Target, a bacterial addiction module antidote protein: MSKKVKAAASWNMQERLYEDLRDPSYAAAYVNDALLEGDEVVFKTAVADVIRARGVGKVAEAAGINRVTIFKTLKPETRTSFTTYHSLLTACGIDFATRPMKPRPRSRSAHK

Starting binder, an antibody Fv: VH: EVQLVESGGGLIQPGGSLRLSCAASGLYLEIYHMSWVRQAPGKGLEWVSVLSSDGKTNYAGSVKGRFTISRDNSKNTLYLQMNSLRAEDTAVYYCARLNLFVGLSVWGQGTTVTVSS VL: DIQMTQSPSSLSASVGDRVTITCRASQSKFYILNWYQQKPGKAPKLLIYAADKLYSGVPSRFSGSGSGTDFTLTISSLQPEDFATYYCQQGPGLKGITFGPGTKVDIK

Computed backbone of the complex, before any changes:
């Protein structure tokens, strides 16, 4: 089959994700889950997905960052400041918040 | 290290009730989405229910209205309350951590529920 | 509801063989396609997420591919520990999950 048909199928899969990510609660959970993996590349991928779902142009306007800079910033190899992530996520309607850790359930120590 | 341990399975008659528990160690249940997945003898995997970290729930159509997923954060334990049990509910029940980015990444060992006259 | 099929339902193969398992969804559009391995008496293990991404700790002989409604899990050189049942899965998780019926890989 043609290259065009394969590209359309791939786009349809991503569009399904983007439909869900347009729900703010789902988008926040998705970004949080990526953050919990502890890998910046994973986190960037999730942020990029949310930005694409919302619309790169809309996010660019809301964040005050041009479109080209957004794409550069989200490349895996680019160093990205916390301020930039905060601006991009805020533009997507996602808050950053912290909470105290609860005491962990204890692991049994080896004792023999 | 990270461990999910299910319990509460057993033999029950049709129409009965049973509560499954999933005790977590090495992770805080409340920061993750959690899911129950079951497997009938000799059959494939079937999703049962999910509890999101913010407390929202969803159920497979086959169990909706009969099963209730919940958690107790102080005990770091997930529950599945199963009411109006049927023979087709006979399965091994697994709890699993759901991550929306990677999937069902951590699984318990399972607990067996047998619904039989 | 989305229906999933897997092909073949079972296969026999030798150590060193290239093994290919196919998963098909009844609807043309979904964005999460994962693969799990399950050995007898044990819980499933996540192998592949997002159709083609290898989960942490999974050997590189496993790979995923596909788009649209057709997806493939490949084991490039089957090892003794790879005899298991393999399940595909789709769905966003919070809105529901669908598993394929499984493909059993047996020793020849």
């Amino acid at each position: 089959m043609s290259k065009k048909v394969k590209a359309a199928a791939s786009w349809n899969m991503q569009e399904r994700l983007y439909e869900d990510l347009r729900d703010p609660s789902y988008a926040a959970a998705y970004v949080n889950d990526a953050l919990l993996e502890g890998d910046e590349v994973v986190f960037k991928t999730a942020v990029a997905d949310v930005i694409r779902a919302r619309g790169v142009g809309k996010v660019a306007e809301a964040a005050g960052i041009n479109r080209v800079t957004i794409f550069k910033t989200l490349k895996p190899e680019t160093r990205t400041s916390f301020t930039t992530y905060h601006s991009l996520l805020t533009a997507c309607g996602i808050d950053f918040a912290t909470r105290p850790m609860k005491p962990r359930p204890r692991s049994r120590s080896a004792h023999k | 290290e990270v461990q999910l341990v299910e319990s509460g399975g057993g033999l029950i008659q049709p129409g009965g009730s049973l509560r499954l528990s999933c005790a977590a160690s090495g992770l805080y249940l409340e920061i993750y989405h959690m899911s129950w997945v079951r497997q009938a003898p000799g059959k494939g995997l079937e999703w049962v229910s999910v509890l999101s970290s913010d407390g929202k729930t969803n159920y497979a159509g086959s169990v909706k209205g009969r099963f209730t997923i919940s958690r107790d954060n102080s005990k770091n334990t997930l529950y599945l309350q199963m009411n109006s049990l049927r023979a087709e509910d006979t399965a091994v029940y697994y709890c699993a951590r759901l991550n929306l980015f990677v999937g069902l990444s951590v699984w318990g060992q399972g607990t067996t529920v047998t619904v039989s006259s | 509801d989305i229906q999933m099929t897997q092909s073949p339902s079972s296969l026999s193969a030798s150590v060193g063989d290239r093994v290919t398992i196919t998963c098909r969804a009844s609807q043309s559009k979904f964005y999460i396609l994962n693969w799990y391995q399950q050995k007898p008496g044990k819980a499933p293990k996540l192998l592949i997420y997002a159709a083609d991404k290898l989960y942490s700790g999974v050997p590189s002989r496993f790979s995923g591919s596909g788009s649209g409604t057709d997806f493939t899990l490949t084991i490039s050189s089957l090892q003794p520990e790879d005899f298991a049942t393999y399940y595909c899965q789709q769905g966003p998780g919070l809105k529901g999950i669908t598993f394929g019926p499984g493909t059993k890989v047996d020793i020849k």

The site was mostly helical, offering an acidic stretch (E19, D20, D33, E37), a hydrophobic patch (Y30, A34, V42, T45, A46) and a loop carrying R99, M101 and K102. Binder residues take the prefix H: (heavy chain) or L: (light chain), and target residues have none. Numbering is sequential along each chain.

In the starting model, CDR-H3 lay across the middle of the site, CDR-H1 reached the R99 loop, and the light chain covered the region from M13 to Y26. All structures and binding effects here were inferred by computation, and none was observed experimentally.

## Candidate 1: L:K29H

With L:K29H, the binder was predicted to rank alongside the running best, still the starting design. The CDR-L1 lysine had only grazed R16, whereas histidine packed against it. Removing a positive charge near an arginine seems reasonable, but the closer contact brought no evident benefit, and lysine stayed.

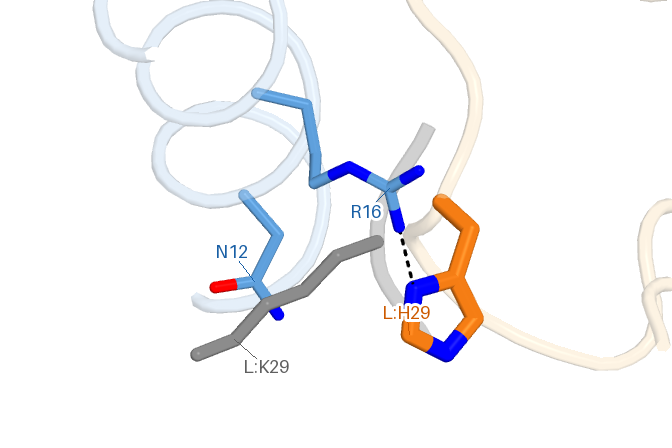
L:K29H near target N12 and R16, with the old side chain in gray, the new one in orange and target residues in blue. These views use one predicted model apiece and draw its polar contacts as dashes; the description keeps to bonds found in a majority of the models.

## Candidate 2: H:L27Y

With H:L27Y, the modelled binder held the target about as firmly. This CDR-H1 leucine had no persistent contact, and the longer tyrosine only brushed K102, probably burying too little surface to matter. The mutation was dropped.

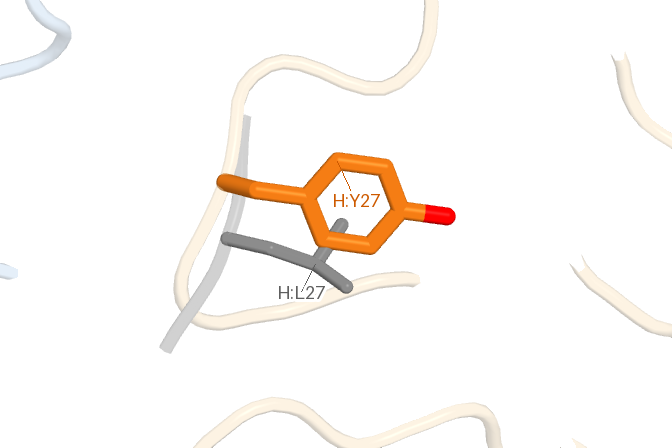
H:L27Y, with no target residue close enough to be drawn.

## Candidate 3: H:K56L

The change H:K56L was computed to be neutral for binding. Neither lysine nor leucine at this CDR-H2 position engaged the target steadily, so the new hydrophobic side chain apparently had nothing to pack against. The running best stood.

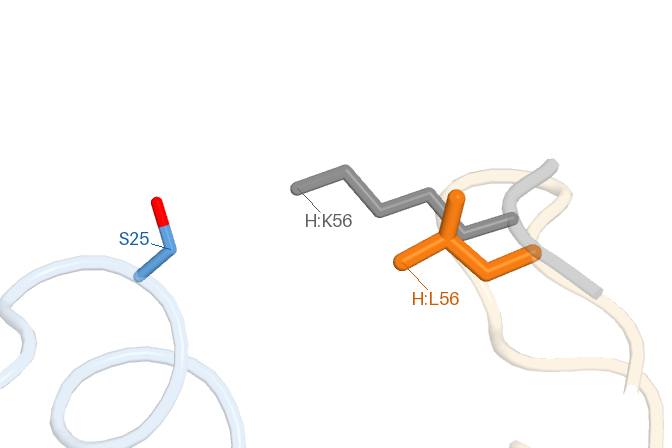
H:K56L with target S25.

## Candidate 4: H:Y32N+H:H33R

The H:Y32N+H:H33R variant was predicted to be beneficial and became the running best. In CDR-H1, H:Y32 had packed on L36, which the smaller asparagine hardly reached. Next door, histidine had only skimmed A29 and D33, while arginine formed a salt bridge with D33.

A long, reliably positive side chain suits that carboxylate, and the bridge may have outweighed the lost packing. Neither mutation was tried alone, however, so the gain belonged to the pair.

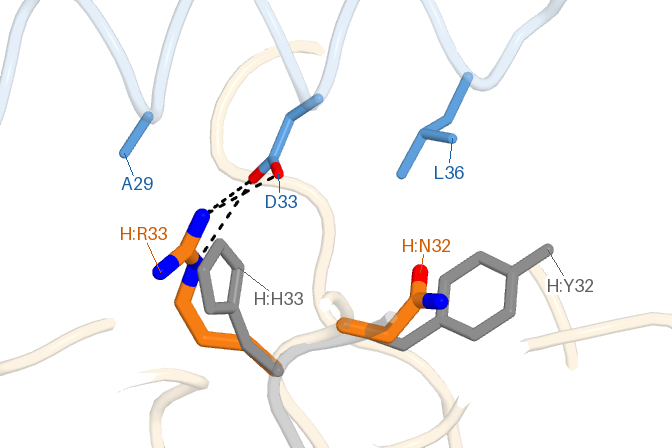
H:Y32N+H:H33R with target A29, D33 and L36.

## Candidate 5: H:L100I

With H:L100I, the binder fell below the running best in predicted binding. The CDR-H3 leucine packed on Y26, A29 and D33 and hydrogen-bonded to D33 through its backbone. Isoleucine kept all of this and also touched Y30, so the contacts did not explain the loss. Branching closer to the backbone may have suited the loop less well. Leucine was retained.

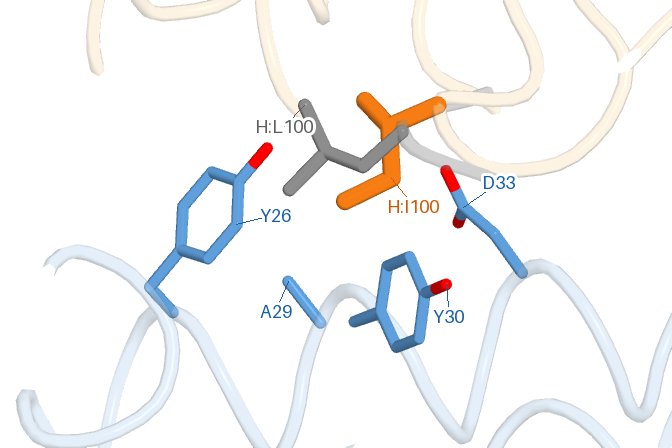
H:L100I with target Y26, A29, Y30 and D33.

## Candidate 6: L:L94R

With L:L94R, the binder was expected to grip the target much as before. In CDR-L3, leucine's packing on Y26 gave way to salt bridges from arginine to D20 and D23. Exposed ion pairs must pay for shedding water, and these may only have offset the lost packing. The mutation was not kept.

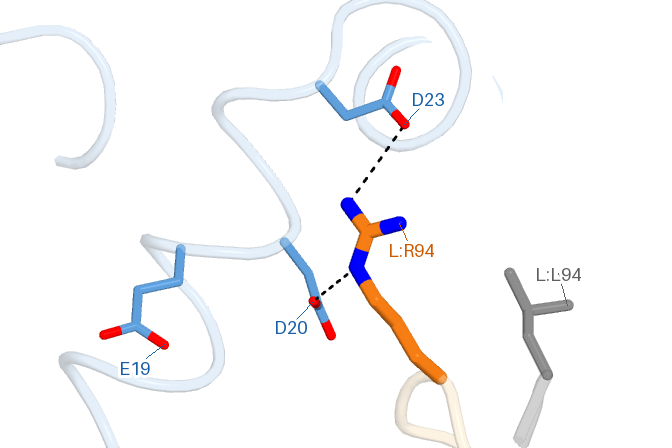
L:L94R with target E19, D20 and D23, the old binder laid onto the new pose.

## Candidate 7: H:N99A

For H:N99A, the computed verdict was neutral. The CDR-H3 asparagine had packed on D33 and hydrogen-bonded to the D33 backbone and to E37. Alanine simply packed on both residues. Elsewhere, H:S105 gained a hydrogen bond to E37 and H:F101 lost contact with A34. The new bond may have compensated, but asparagine's own bonds appeared dispensable here. The running best was unchanged.

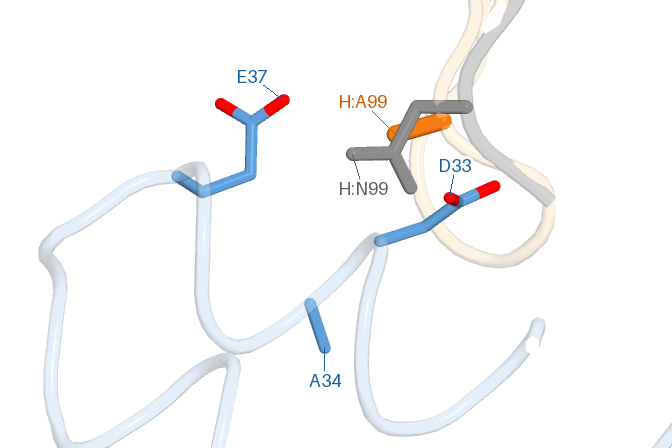
H:N99A with target D33, A34 and E37.

## Candidate 8: H:L98K

The H:L98K variant proved inconsequential for predicted binding. Lysine, like the CDR-H3 leucine before it, made only glancing contact with D33 and formed no salt bridge. A positive charge near an acid apparently offered little without the geometry to pair with it. Leucine stayed.

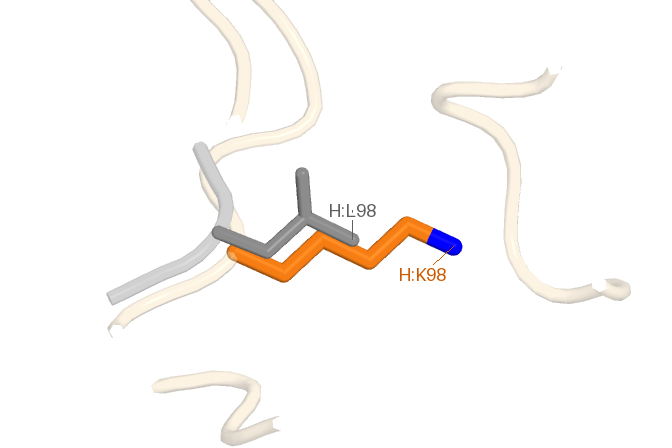
H:L98K, with no target residue near enough to be shown.

## Candidate 9: L:K29Y

With L:K29Y, the binder ranked level with the running best in predicted binding, and the mutation was set aside. Both residues hydrogen-bonded to R16 through the binder's backbone, which needs no particular side chain. Together with the earlier histidine, this suggested a tolerant position.

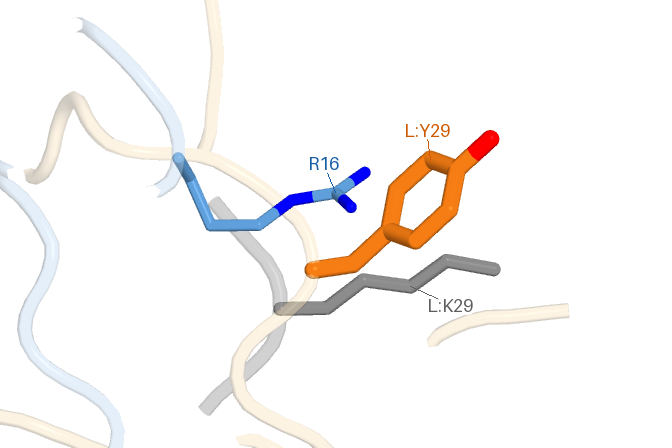
L:K29Y with target R16.

## Candidate 10: H:L100N+L:Y31G

With H:L100N+L:Y31G, the binder was predicted to hold the target far less firmly, and the pair was discarded. H:L100 had packed on Y26, A29 and D33, with a backbone hydrogen bond to D33. In CDR-L1, L:Y31 had packed on M13, R16, L17 and D20 and hydrogen-bonded to D20 and Y26.

The variant could not be placed on the target with confidence, so its contacts were unknown. Asparagine made a hydrophobic contact residue polar, and glycine removed an entire aromatic side chain. Either could have been costly, and their shares could not be separated.

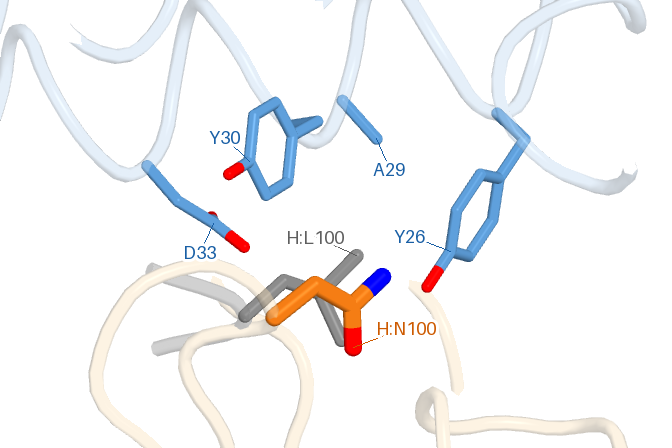
H:L100N with target Y26, A29, Y30 and D33.

## Candidate 11: H:F101L

The change H:F101L was computed to be strongly stabilizing for binding and was carried forward. This CDR-H3 phenylalanine had occupied the hydrophobic patch of Y30, A34, V42, T45 and A46. Leucine kept those contacts except A34, and neighbouring H:V102 now packed on V42.

The smaller, more flexible side chain probably fitted among the helical residues more comfortably than a rigid ring, letting the loop settle. Fit seemed to matter more than the amount of hydrophobic bulk.

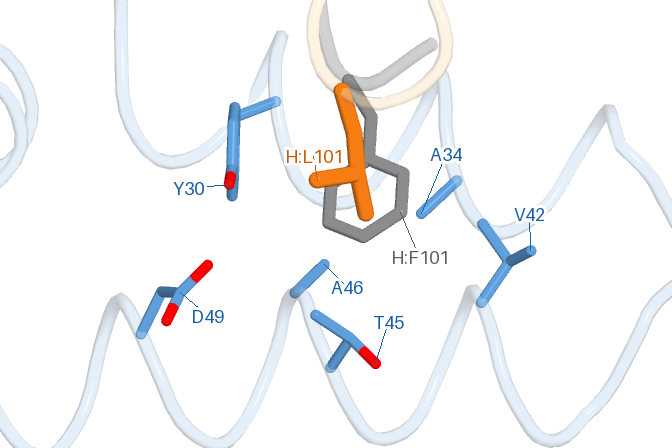
H:F101L with target Y30, A34, V42, T45, A46 and D49.

## Candidate 12: H:I31V

H:I31V was judged inconsequential for modelled binding to the target. Valine packed on L36 and R99 just as the CDR-H1 isoleucine had, suggesting that the extra methyl group contributed little. Isoleucine remained.

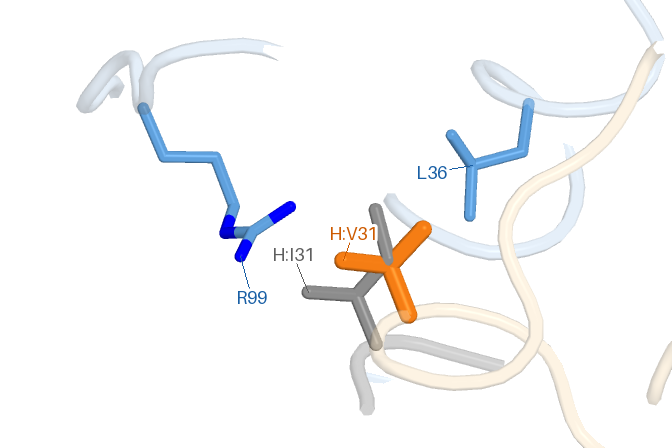
H:I31V with target L36 and R99.

## Candidate 13: L:P92R

With L:P92R, the binder rose above the running best in predicted binding and replaced it. The CDR-L3 proline had made only faint contact with Y26. Arginine formed salt bridges with E19 and D20 and packed on R16, despite their like charges. H:V102 gained packing on E37 and L:F30 on M13, while L:L94 lost its contact with Y26.

The neighbouring acids plausibly outweighed repulsion from R16. Unlike L:L94R, this mutation also replaced a residue that had been contributing little direct contact.

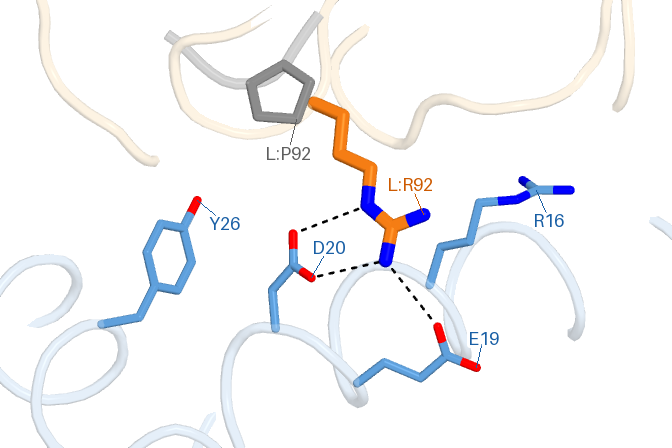
L:P92R with target R16, E19, D20 and Y26.

## Candidate 14: L:S28G

With L:S28G, the modelled hold on the target was about the same. The backbone hydrogen bond from this CDR-L1 position to R16 survived without the serine side chain. Packing appeared between L:Y55 and E37 and between L:S67 and A9, while H:V102 left E37 and L:F30 left M13. These shifts may have balanced out, and serine was kept.

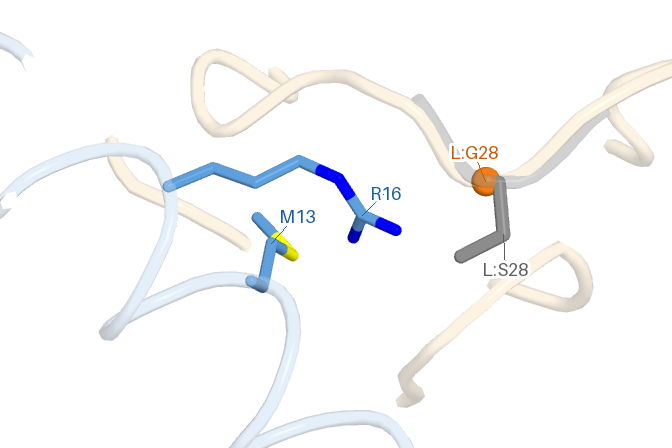
L:S28G with target M13 and R16.

## Candidate 15: L:S56L

L:S56L came out neutral for predicted binding and was not adopted. The CDR-L2 serine had hydrogen-bonded to D39, which leucine scarcely touched. Packing on E37 passed from H:V102 to L:Y55. The lost bond was probably worth little, as is common where water can substitute.

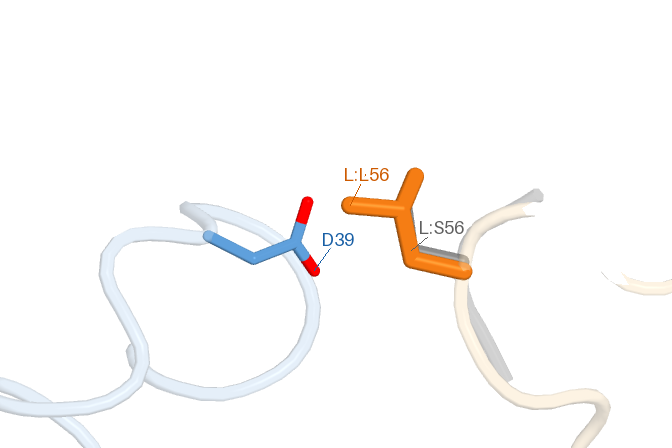
L:S56L with target D39.

## Candidate 16: L:G93Y

The L:G93Y variant was predicted to be detrimental. The CDR-L3 glycine had lightly touched Y26, and tyrosine found no lasting contact. Farther away, H:E30 lost its salt bridge to R99 and H:V102 its packing on E37. Glycine allows backbone shapes that other residues resist, so replacing it may have disturbed the loop and shifted the pose. Glycine stayed.

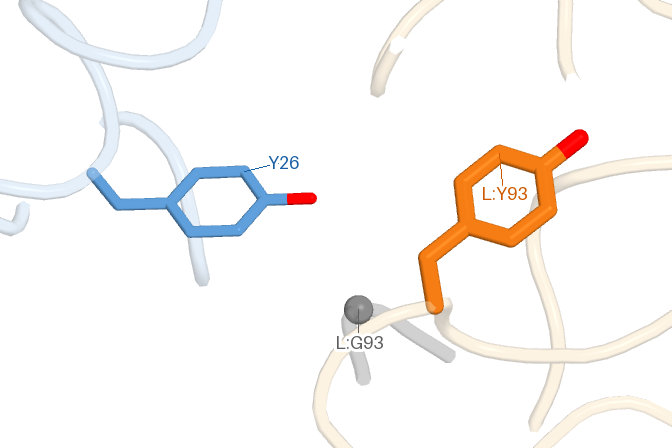
L:G93Y with target Y26.

## Candidate 17: H:Y28W

With H:Y28W, the binder was expected to rank alongside the running best. The CDR-H1 tyrosine packed on M101 and K102 and hydrogen-bonded to the K102 backbone. Tryptophan lost that bond but extended the packing to P103 and R104, apparently an even exchange. Tyrosine was retained.

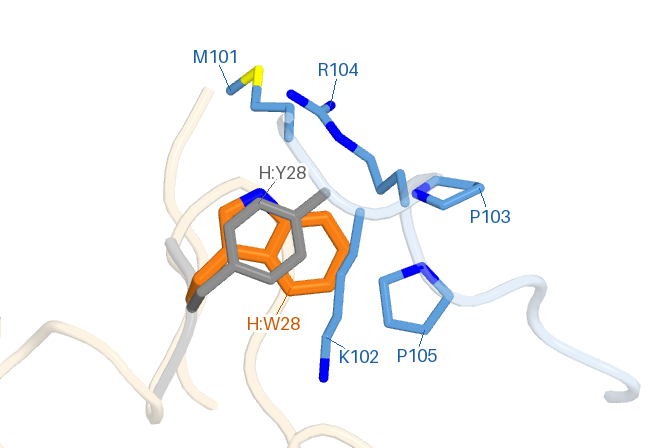
H:Y28W with target M101, K102, P103, R104 and P105.

## Candidate 18: H:L101F

With H:L101F, the binder was predicted to hold the target less firmly, and leucine stayed. The restored phenylalanine regained A34, but H:V102 lost its packing on V42, H:I31 its packing on L36, and H:E30 its salt bridge to R99. This reversal supported the inference that the ring gained local contact at its neighbours' expense.

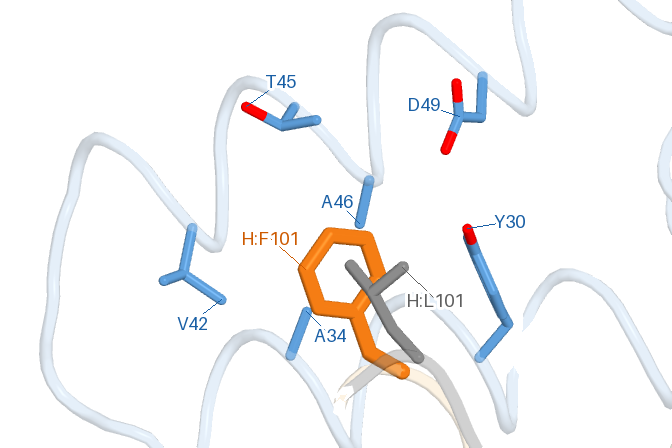
H:L101F with target Y30, A34, V42, T45, A46 and D49.

## The resulting design

The overall best carried H:Y32N+H:H33R+H:F101L+L:P92R. Its predicted binding was far better than the start's, and its interface was modelled with confidence.

Final sequence: VH: EVQLVESGGGLIQPGGSLRLSCAASGLYLEINRMSWVRQAPGKGLEWVSVLSSDGKTNYAGSVKGRFTISRDNSKNTLYLQMNSLRAEDTAVYYCARLNLLVGLSVWGQGTTVTVSS VL: DIQMTQSPSSLSASVGDRVTITCRASQSKFYILNWYQQKPGKAPKLLIYAADKLYSGVPSRFSGSGSGTDFTLTISSLQPEDFATYYCQQGRGLKGITFGPGTKVDIK

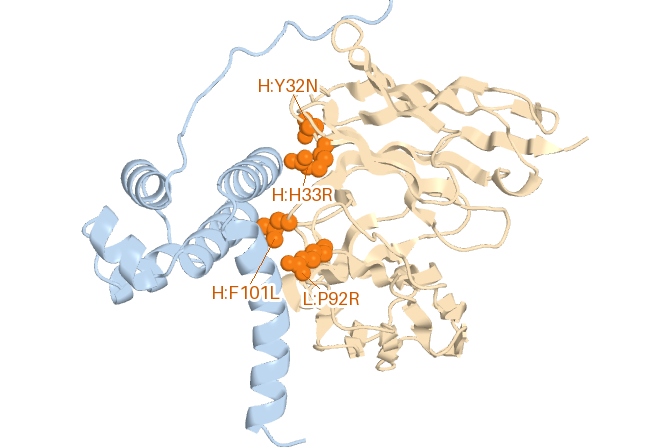
The whole final complex, with the target in pale blue, the binder in pale orange and side chains that differ from the start as orange spheres.

## What the predictions favored

The predictions favored a closely fitted hydrophobic centre: leucine over phenylalanine at H:101, against Y30, V42, T45 and A46, and leucine over isoleucine at H:100, against Y26, A29, Y30 and D33.

Around it, they favored arginines that reached the target's acids: L:R92 at E19 and D20, and H:R33 at D33, the latter tested only together with H:N32. H:R97 paired with E37 and H:E30 with R99 and K102, though neither was varied. L:Y31 supplied packing and hydrogen bonds around D20. Either aromatic tried at H:28 served against M101 and K102, as did isoleucine or valine at H:31 against L36 and R99.

The predictions argued against a bulky replacement for L:G93, a phenylalanine ring at H:101, and above all giving up H:L100 and L:Y31 together. Extra charge or bulk brought no computed gain where it lacked a partner or merely traded one contact for another.